# Computed effects of sequence changes in a nanobody against a Roseobacter NIPSNAP-family protein

## Target, site and starting design

The target was a NIPSNAP family containing protein from Roseobacter; the sequence used may represent a single domain of it.

Target sequence: MITCTVRYEIDPAKLDAFERYARFWLYKIPAMGGTHHGYHMPHEGPNDIAYCHFSFPSLAAYEDYRARMWEDAECLAAYAFATETQCIRRYDRSFTRPVLDGKTPAELGLM

The binder was a nanobody, a single antibody domain of 113 residues that contacts its target mainly through three loops, CDR1 to CDR3.

Starting nanobody sequence: QVQLVESGGGLVQPGRSLRLSCAASGYPLSFLVTAWYRQAPGKQRELVASINVIDGKKYADSVKGRFTISRDNGKNTVYLQMNSLKPEDTAVYYCNVARGKYWGQGTQVTVSS

Computed backbone of the complex, before any changes:
Amino acid sequence: MITCTVRYEIDPAKLDAFERYARFWLYKIPAMGGTHHGYHMPHEGPNDIAYCHFSFPSLAAYEDYRARMWEDAECLAAYAFATETQCIRRYDRSFTRPVLDGKTPAELGLM
Amino acid sequence: QVQLVESGGGLVQPGRSLRLSCAASGYPLSFLVTAWYRQAPGKQRELVASINVIDGKKYADSVKGRFTISRDNGKNTVYLQMNSLKPEDTAVYYCNVARGKYWGQGTQVTVSS
Repeated sequence: MITCTVRYEIDPAKLDAFERYARFWLYKIPAMGGTHHGYHMPHEGPNDIAYCHFSFPSLAAYEDYRARMWEDAECLAAYAFATETQCIRRYDRSFTRPVLDGKTPAELGLM
Repeated sequence: QVQLVESGGGLVQPGRSLRLSCAASGYPLSFLVTAWYRQAPGKQRELVASINVIDGKKYADSVKGRFTISRDNGKNTVYLQMNSLKPEDTAVYYCNVARGKYWGQGTQVTVSS
């Protein structure tokens, strides 16, 4: 399993637009074979930083997801929505290997 | 909890228009998927139109070009503008929020000469 983490620099005047964008992906990524771990909106600290985490079984599965995403009308509309609202100023994407690997602590014998 | 109140149904002649309203309370509709369903007597409930969290819209083939779904976030209300109404549009129309989680009571639309 591989986890994608996205760090968003957002426009704090457009938090509602960004949250609408995030809510789209919260259902769309699972519909396209991923596991979504959630979005995290600014609360205390920087007023313009958000994070999300989602996973696929492998980088190959993620690459397949990306190819399908660019052919999907709803995904293209989400990209257009983010562009038109200008809610995202910048983002960074990184990939990590999750220690739980889709299991619970009990399933790993830690509890 | 989301509470939904539909309105705007009635009896109309073919070719006329109606606007259905679904007023929501308890949560912003802009953060939820909202849909209109309809159920004619003896038929299963069918999707008519939906609007997603980024204003993406979908329509049943039978209503495309005649019906328009919209959302007013300030009033927390979703509308269905129904133009060029036909007798086959006769049904109870239901507002649905969060992909089947919350339903309104329904409003009757009857299209008859």

Residues in both chains are numbered sequentially, so nanobody positions do not follow an antibody numbering scheme.

The site lay on helices of the target. One stretch, Asp16 to Tyr27, supplied charged residues (Asp16, Glu19, Arg20, Arg23) and aromatic ones (Tyr21, Phe24, Tyr27). The other, Ala73 to Phe81, supplied Glu74 beside a greasy patch of Ala77, Ala78 and Phe81.

In the starting model, CDR1 of the nanobody placed Tyr27 and Phe31 against target Arg23, and Phe31 also touched Glu19 and Arg20. In CDR2, Val53 and Ile54 covered Phe24 and the greasy patch, Asp55 formed a salt bridge with Arg20, and Lys58 formed one with Glu74. In CDR3, Arg99 contacted target Tyr27. Framework residue Arg71 sat near Arg20, an unfavorable pairing of like charges.

Structures and effects alike were computed, not measured: each effect came from comparing how a structure prediction model scored the two interfaces. Every mutant was built on the running best, at first the starting design, and took its place only if predicted to be better.

## V53Y

Under V53Y, predicted affinity for the target went down, and the starting design remained the running best. Val53, in CDR2, had rested on target Arg23 and Phe24 while its backbone hydrogen-bonded to Arg20. The model did not place Tyr53 reliably, so its contacts are unknown. A likely reason is size: tyrosine is much bulkier than valine and may not have fitted the same space.

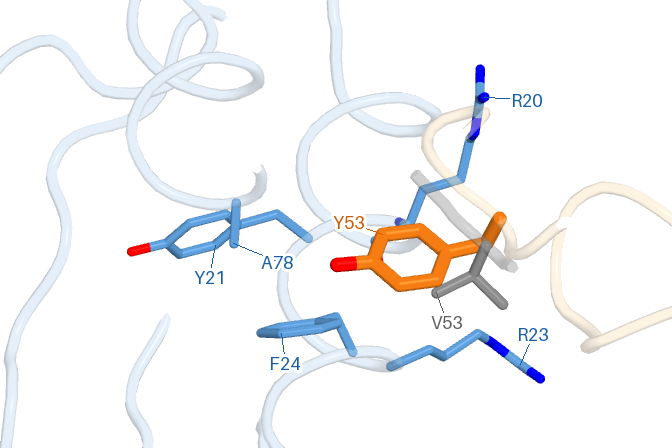
Close-up of V53Y laid onto the earlier design's pose, with the old side chain in gray, the new one in orange and target residues Arg20, Arg23 and Phe24 among those in blue. Throughout, dashed lines are the polar contacts of just the one model drawn; the text counts only contacts that most of the models share.

## I54A

Variant I54A was annotated, by prediction, as strongly affinity-lowering, and was not carried forward. Ile54 of CDR2 had covered target Phe24, Ala77, Ala78 and Phe81, the greasiest part of the site. The position of Ala54 was not predicted with confidence. Alanine is also nonpolar but much smaller, so the loss probably reflects reduced hydrophobic contact.

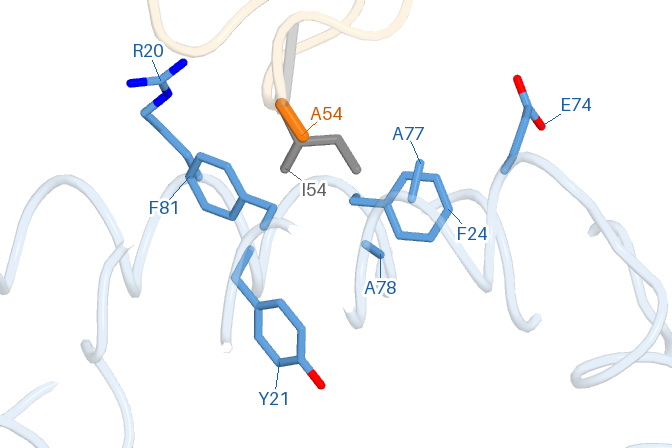
Close-up of I54A laid onto the earlier design's pose, with target residues including Phe24, Ala77, Ala78 and Phe81.

## F31G/R99P

Against the target, the F31G/R99P form was predicted to perform worse than the running best, which stayed in place. Phe31 of CDR1 had lain against target Glu19, Arg20 and Arg23, with a backbone hydrogen bond to Arg23. Arg99 of CDR3 had both touched and hydrogen-bonded to target Tyr27. Neither new residue was placed reliably. Both replacements removed a large side chain, which may explain the drop, but the double mutant cannot show how much each contributed.

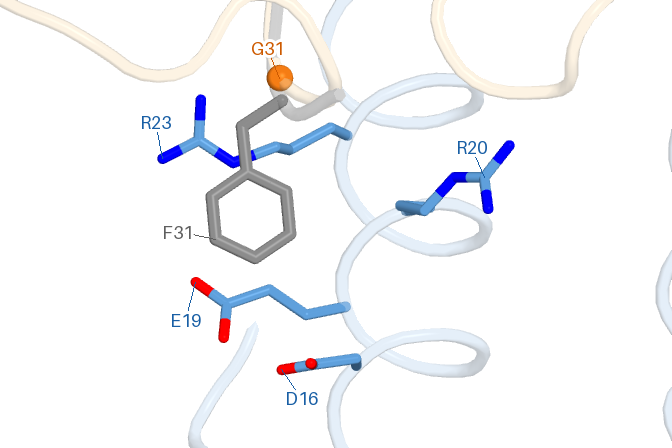
Close-up of F31G at target residues Asp16, Glu19, Arg20 and Arg23.

## V53E

Under V53E, predicted affinity for the target went down by a large margin, and the running best was unchanged. The replacement put a negative charge where Val53 had met target Arg23 and Phe24. Arginines nearby might have been expected to welcome glutamate, yet no dependable contact was modeled. The cost of placing a charge at a spot previously filled by a nonpolar side chain may have outweighed any attraction.

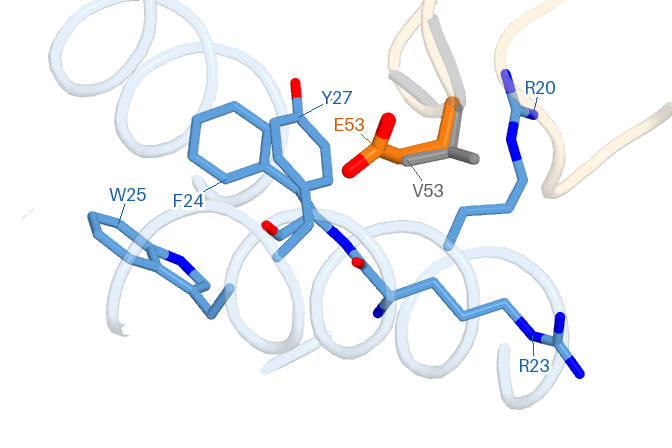
Close-up of V53E laid onto the earlier design's pose, with target residues including Arg20, Arg23 and Phe24.

## V53A

Variant V53A was annotated, by prediction, as strongly affinity-lowering, so Val53 was retained. Alanine kept the nonpolar character of valine but gave up part of its bulk. The model offered no trustworthy placement for Ala53. The likeliest loss was side-chain contact with target Arg23 and Phe24, since alanine has less surface to offer them.

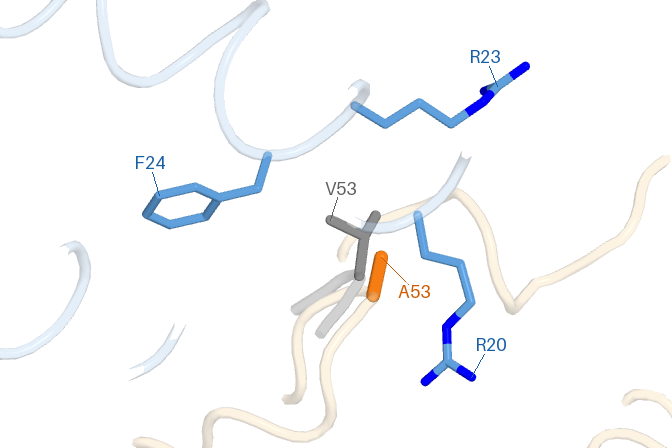
Close-up of V53A laid onto the earlier design's pose, with target residues Arg20, Arg23 and Phe24.

## F31D/D55E

Against the target, the F31D/D55E form was predicted to perform far worse than the running best, and it was set aside. The first replacement exchanged the aromatic ring of CDR1 for a short acid. The second lengthened the CDR2 acid that had paired with target Arg20, keeping its charge. Neither new side chain had a reliable position. Loss of the ring at position 31 is a plausible cause, but this mutant alone could not separate the two changes.

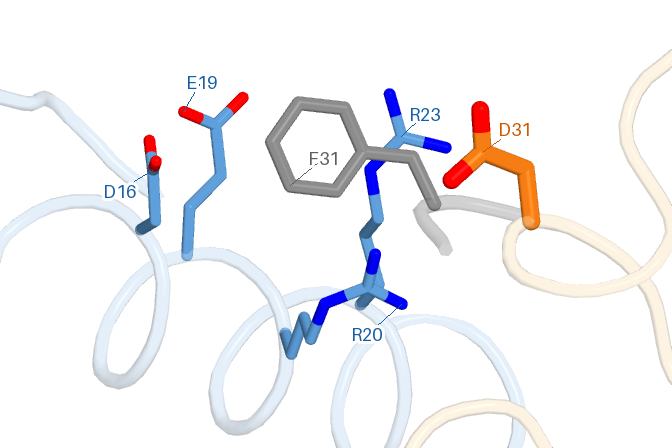
Close-up of F31D at target residues Asp16, Glu19, Arg20 and Arg23.

## D55Q

Under D55Q, predicted affinity for the target fell sharply, and the running best stood. Asp55 of CDR2 had formed a salt bridge with target Arg20. Glutamine is polar but uncharged, so it could not maintain that bridge, and the model settled on no clear alternative. Loss of the charge pairing is the simplest inference.

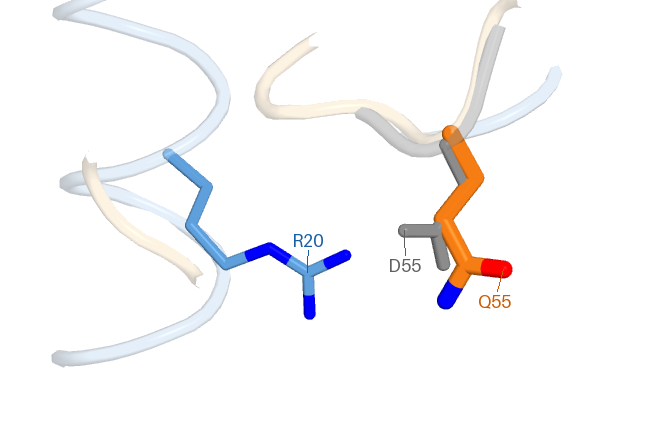
Close-up of D55Q at target residue Arg20.

## S30R/F31A

Variant S30R/F31A was annotated, by prediction, as strongly affinity-lowering, and the running best was kept. Ser30 of CDR1 had made only marginal contact with target Arg20, whereas Phe31 beside it had touched Glu19, Arg20 and Arg23. The new residues were not confidently positioned. Arginine at 30 may have added repulsion near Arg20, and alanine at 31 removed the ring; the two effects cannot be told apart here.

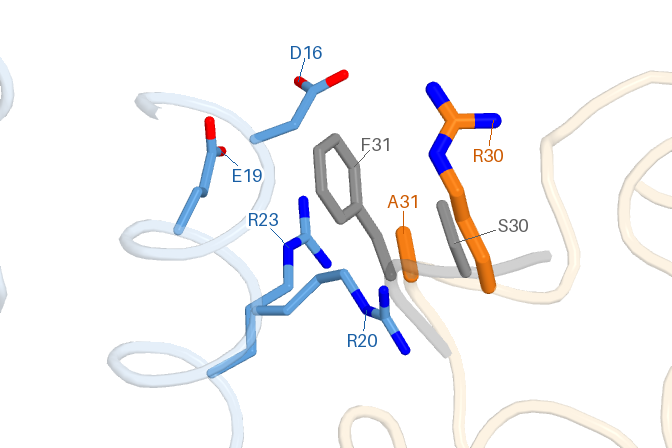
Close-up of S30R/F31A at target residues Asp16, Glu19, Arg20 and Arg23.

## D55Y

Against the target, the D55Y form was predicted to perform far worse than the running best, which was retained. This replacement traded the acid facing target Arg20 for a large, uncharged aromatic side chain. No firm contact was predicted for Tyr55. As with glutamine, the salt bridge could no longer form, and tyrosine's added bulk may have been a further burden.

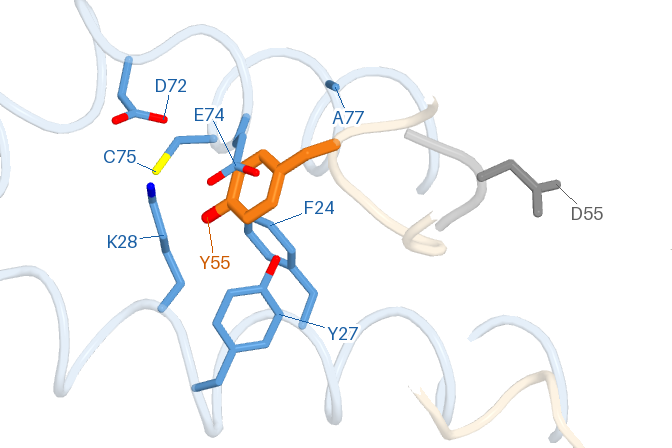
Close-up of D55Y laid onto the earlier design's pose, with target residues including Phe24, Tyr27, Glu74 and Ala77.

## F31V

Under F31V, predicted affinity for the target went down steeply, and Phe31 stayed in the running best. Valine is nonpolar like phenylalanine, but smaller and without a ring. Its placement against target Glu19, Arg20 and Arg23 was uncertain. The result suggests that greasiness alone was not enough at position 31 and that the size or aromatic character of the side chain mattered.

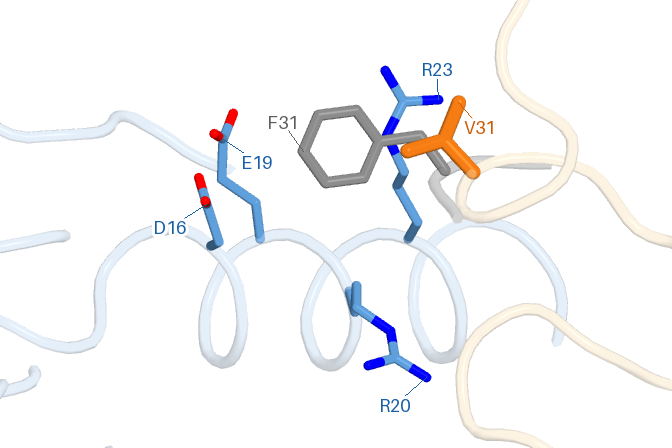
Close-up of F31V at target residues Asp16, Glu19, Arg20 and Arg23.

## F31D

Variant F31D was annotated, by prediction, as strongly affinity-lowering, and it was not adopted. Here the aspartate was tested without the change at position 55, so it was damaging by itself; what D55E added to the earlier double mutant remains unknown. The model gave Asp31 no dependable pose. Besides lacking the ring, aspartate would have brought a negative charge close to target Glu19, a likely source of repulsion.

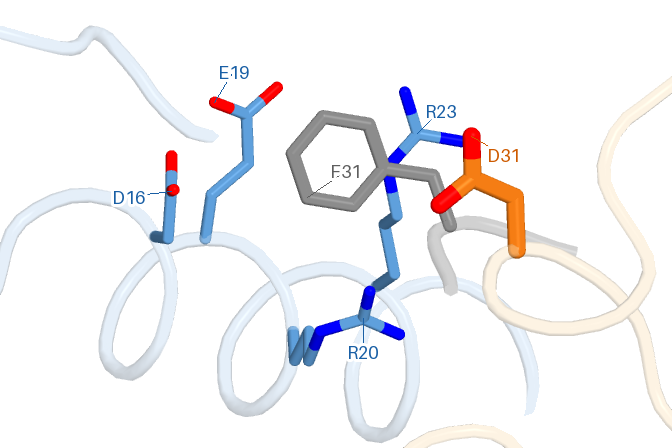
Close-up of F31D, made as a single replacement, at target residues Asp16, Glu19, Arg20 and Arg23.

## V53D

Against the target, the V53D form was predicted to perform far worse than the running best, and Val53 remained. Aspartate is closer to valine in size than glutamate is, but it carries the same negative charge. Its contacts could not be assigned with confidence. The shared outcome of the two acids suggests that charge at position 53 was poorly tolerated, even with target Arg20 and Arg23 close by.

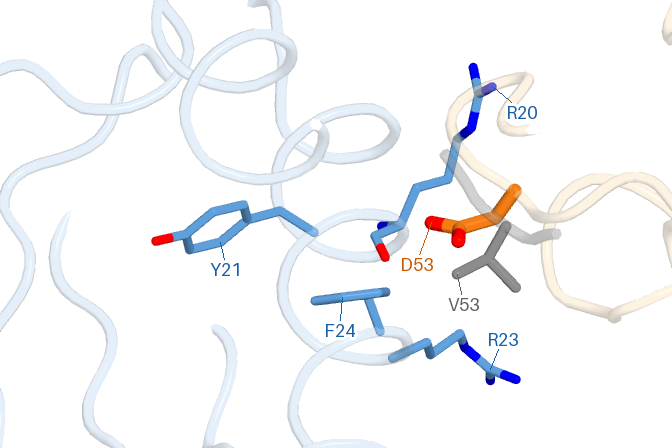
Close-up of V53D laid onto the earlier design's pose, with target residues Arg20, Tyr21, Arg23 and Phe24.

## F31S

Under F31S, predicted affinity for the target dropped markedly, and the running best did not change. Serine replaced the ring of Phe31 with a small polar side chain. No reliable position emerged for it beside target Glu19, Arg20 and Arg23. Serine is probably too small to replace the surface that phenylalanine had provided.

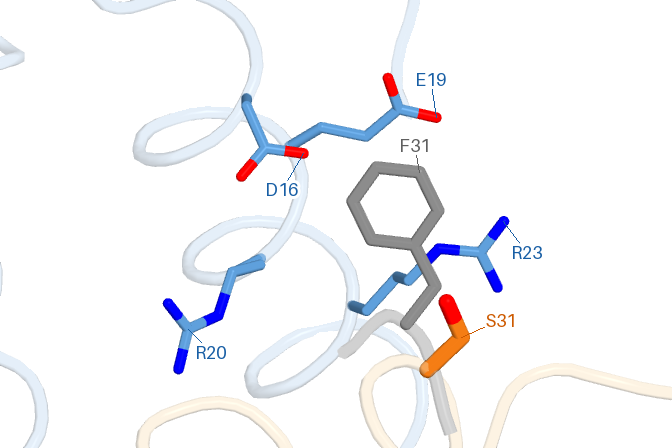
Close-up of F31S at target residues Asp16, Glu19, Arg20 and Arg23.

## F31N/V53F

Variant F31N/V53F was annotated, by prediction, as strongly affinity-lowering, and it was discarded. The pair removed an aromatic side chain from CDR1 and introduced one in CDR2, where Val53 had faced target Arg23 and Phe24. Neither replacement was modeled in a trustworthy position. Losing the ring at 31 and crowding at 53 are both plausible causes, and the combined mutant leaves their shares unresolved.

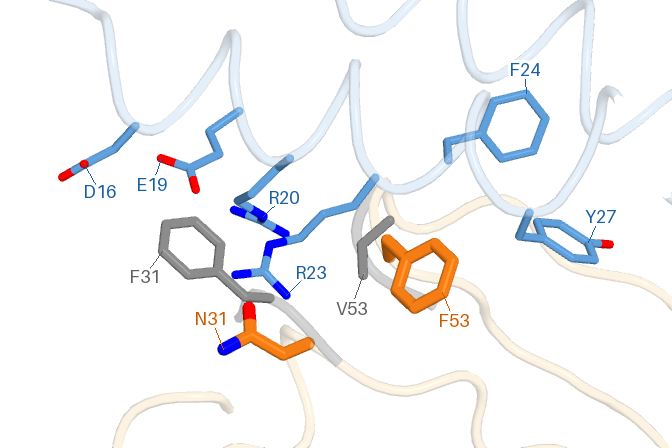
Close-up of F31N/V53F, with target residues including Glu19, Arg20, Arg23 and Phe24.

## F31Y

Against the target, the F31Y form was predicted to perform better than the running best, and it became the new one. Tyr31 retained the contacts of Phe31 with target Glu19, Arg20 and Arg23, along with the backbone hydrogen bond to Arg23. It also gained a hydrogen bond to Asp16. The likely benefit came from tyrosine's hydroxyl, which added a polar contact while the ring was preserved.

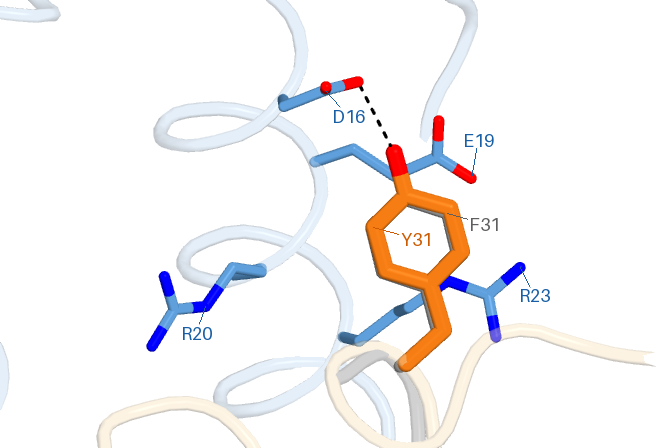
Close-up of F31Y at target residues Asp16, Glu19, Arg20 and Arg23.

## R99K

Under R99K, predicted affinity for the target held steady, so the running best, now carrying Tyr31, was left as it was. In that design Arg99 of CDR3 rested against target Tyr27; Lys99 made only slight contact with the same residue. Both side chains are long and positively charged, which may be why the exchange made little difference.

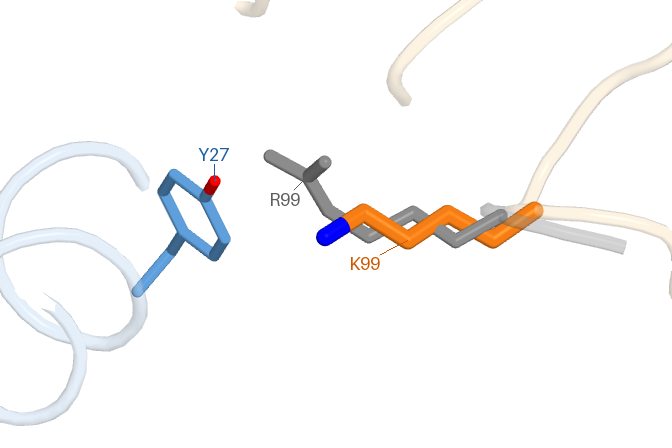
Close-up of R99K at target residue Tyr27.

## G56F

Variant G56F was annotated, by prediction, as strongly affinity-enhancing, and it became the running best. Gly56 of CDR2, with no side chain to offer, had made no lasting contact. Phe56 lay against target Ala73, Glu74 and Ala77. Elsewhere in the nanobody, Val33 now touched target Tyr27 and Asn52 hydrogen-bonded to it. The gain probably came largely from new nonpolar surface over the alanines, though the accompanying contacts may have contributed.

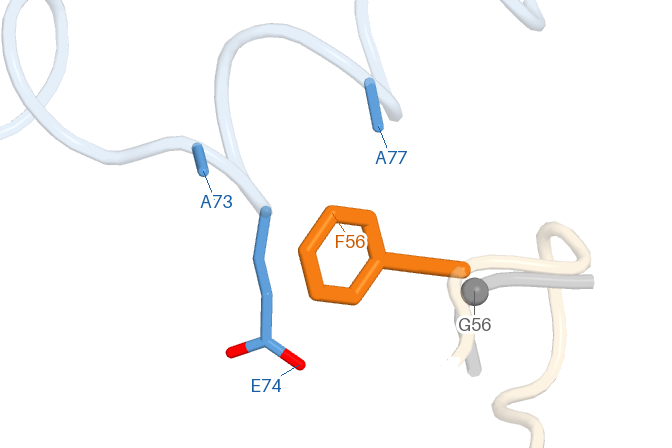
Close-up of G56F at target residues Ala73, Glu74 and Ala77.

## S30D

Against the target, the S30D form was predicted to perform worse than the running best, which kept Ser30. Asp30 still touched target Arg20, as the serine had, and Asn52 of the nanobody gained a hydrogen bond to Glu74. However, the new acid sat close to target Asp16. Repulsion between these like charges is the likely reason that the added contact brought no net benefit.

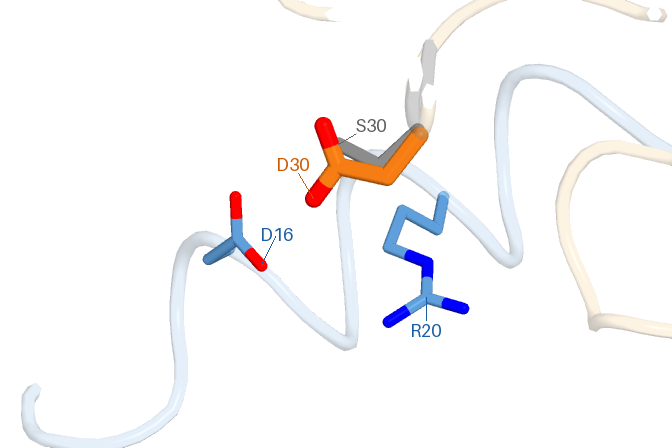
Close-up of S30D at target residues Asp16 and Arg20.

## P28K/R99K

Under P28K/R99K, predicted affinity for the target went up, and the double mutant became the running best. Pro28 of CDR1 had made no steady contact, while Lys28 formed a salt bridge with target Asp16. Lys99 rested against Tyr27 much as Arg99 had. R99K alone had been neutral in an earlier background, before Phe56 was present, which hints that Lys28 supplied most of the gain; P28K was not tested separately.

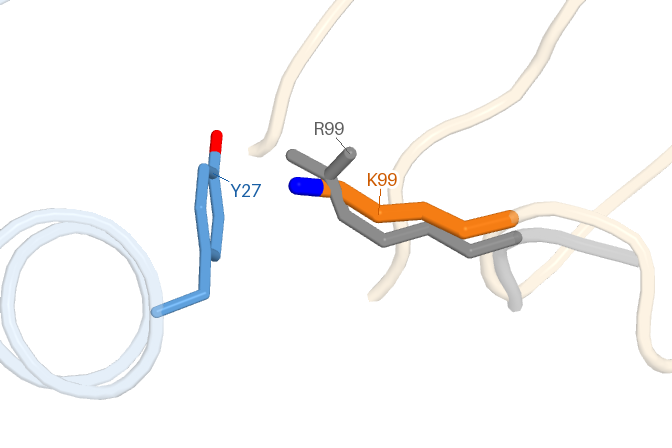
Close-up of R99K, from the P28K/R99K mutant, at target residue Tyr27.

## Final design

The overall best was the last mutant, which carried P28K, F31Y, G56F and R99K. It was predicted to be far better than the starting design, with a confidently modeled interface.

Final nanobody sequence: QVQLVESGGGLVQPGRSLRLSCAASGYKLSYLVTAWYRQAPGKQRELVASINVIDFKKYADSVKGRFTISRDNGKNTVYLQMNSLKPEDTAVYYCNVAKGKYWGQGTQVTVSS

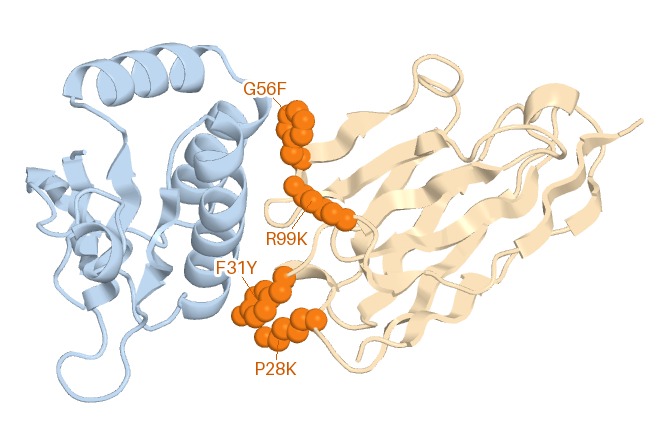
The whole final complex, with the target in pale blue, the binder in pale orange and the side chains that differ from the start as orange spheres.

## What this target favors in a binder

The predictions favored a nanobody whose CDR1 and CDR2 carry most of the interface. At position 31, they favored a large aromatic side chain, with tyrosine preferred over phenylalanine. Valine, serine and aspartate were each strongly unfavorable there as single replacements; glycine, alanine and asparagine appeared only in unfavorable double mutants.

In CDR2, position 53 was best left as valine: alanine, tyrosine and both acids all lowered predicted affinity, and phenylalanine was tried only alongside F31N. Position 54 called for more nonpolar bulk than alanine provides, to cover Phe24, Ala77, Ala78 and Phe81 of the target. Position 55 favored aspartate facing Arg20, since two uncharged replacements failed; glutamate was never tested alone. Position 56 rewarded phenylalanine over glycine, beside Ala73, Glu74 and Ala77.

Charge needed to match its surroundings. Near target Asp16, an acid at position 30 was unfavorable, while lysine at 28 formed a salt bridge and probably helped. Lys58 kept its salt bridge with Glu74 throughout but was never varied. At position 99, arginine and lysine seemed interchangeable against Tyr27, while proline was seen only in an unfavorable pair.

The predictions therefore advise against shrinking the side chains at 31 and 54, placing acids at 53, or removing the negative charge at 55. Arg71 still faced Arg20 in the final model, an untested like-charge pairing. Whether any of these nanobodies binds the real protein remains unknown.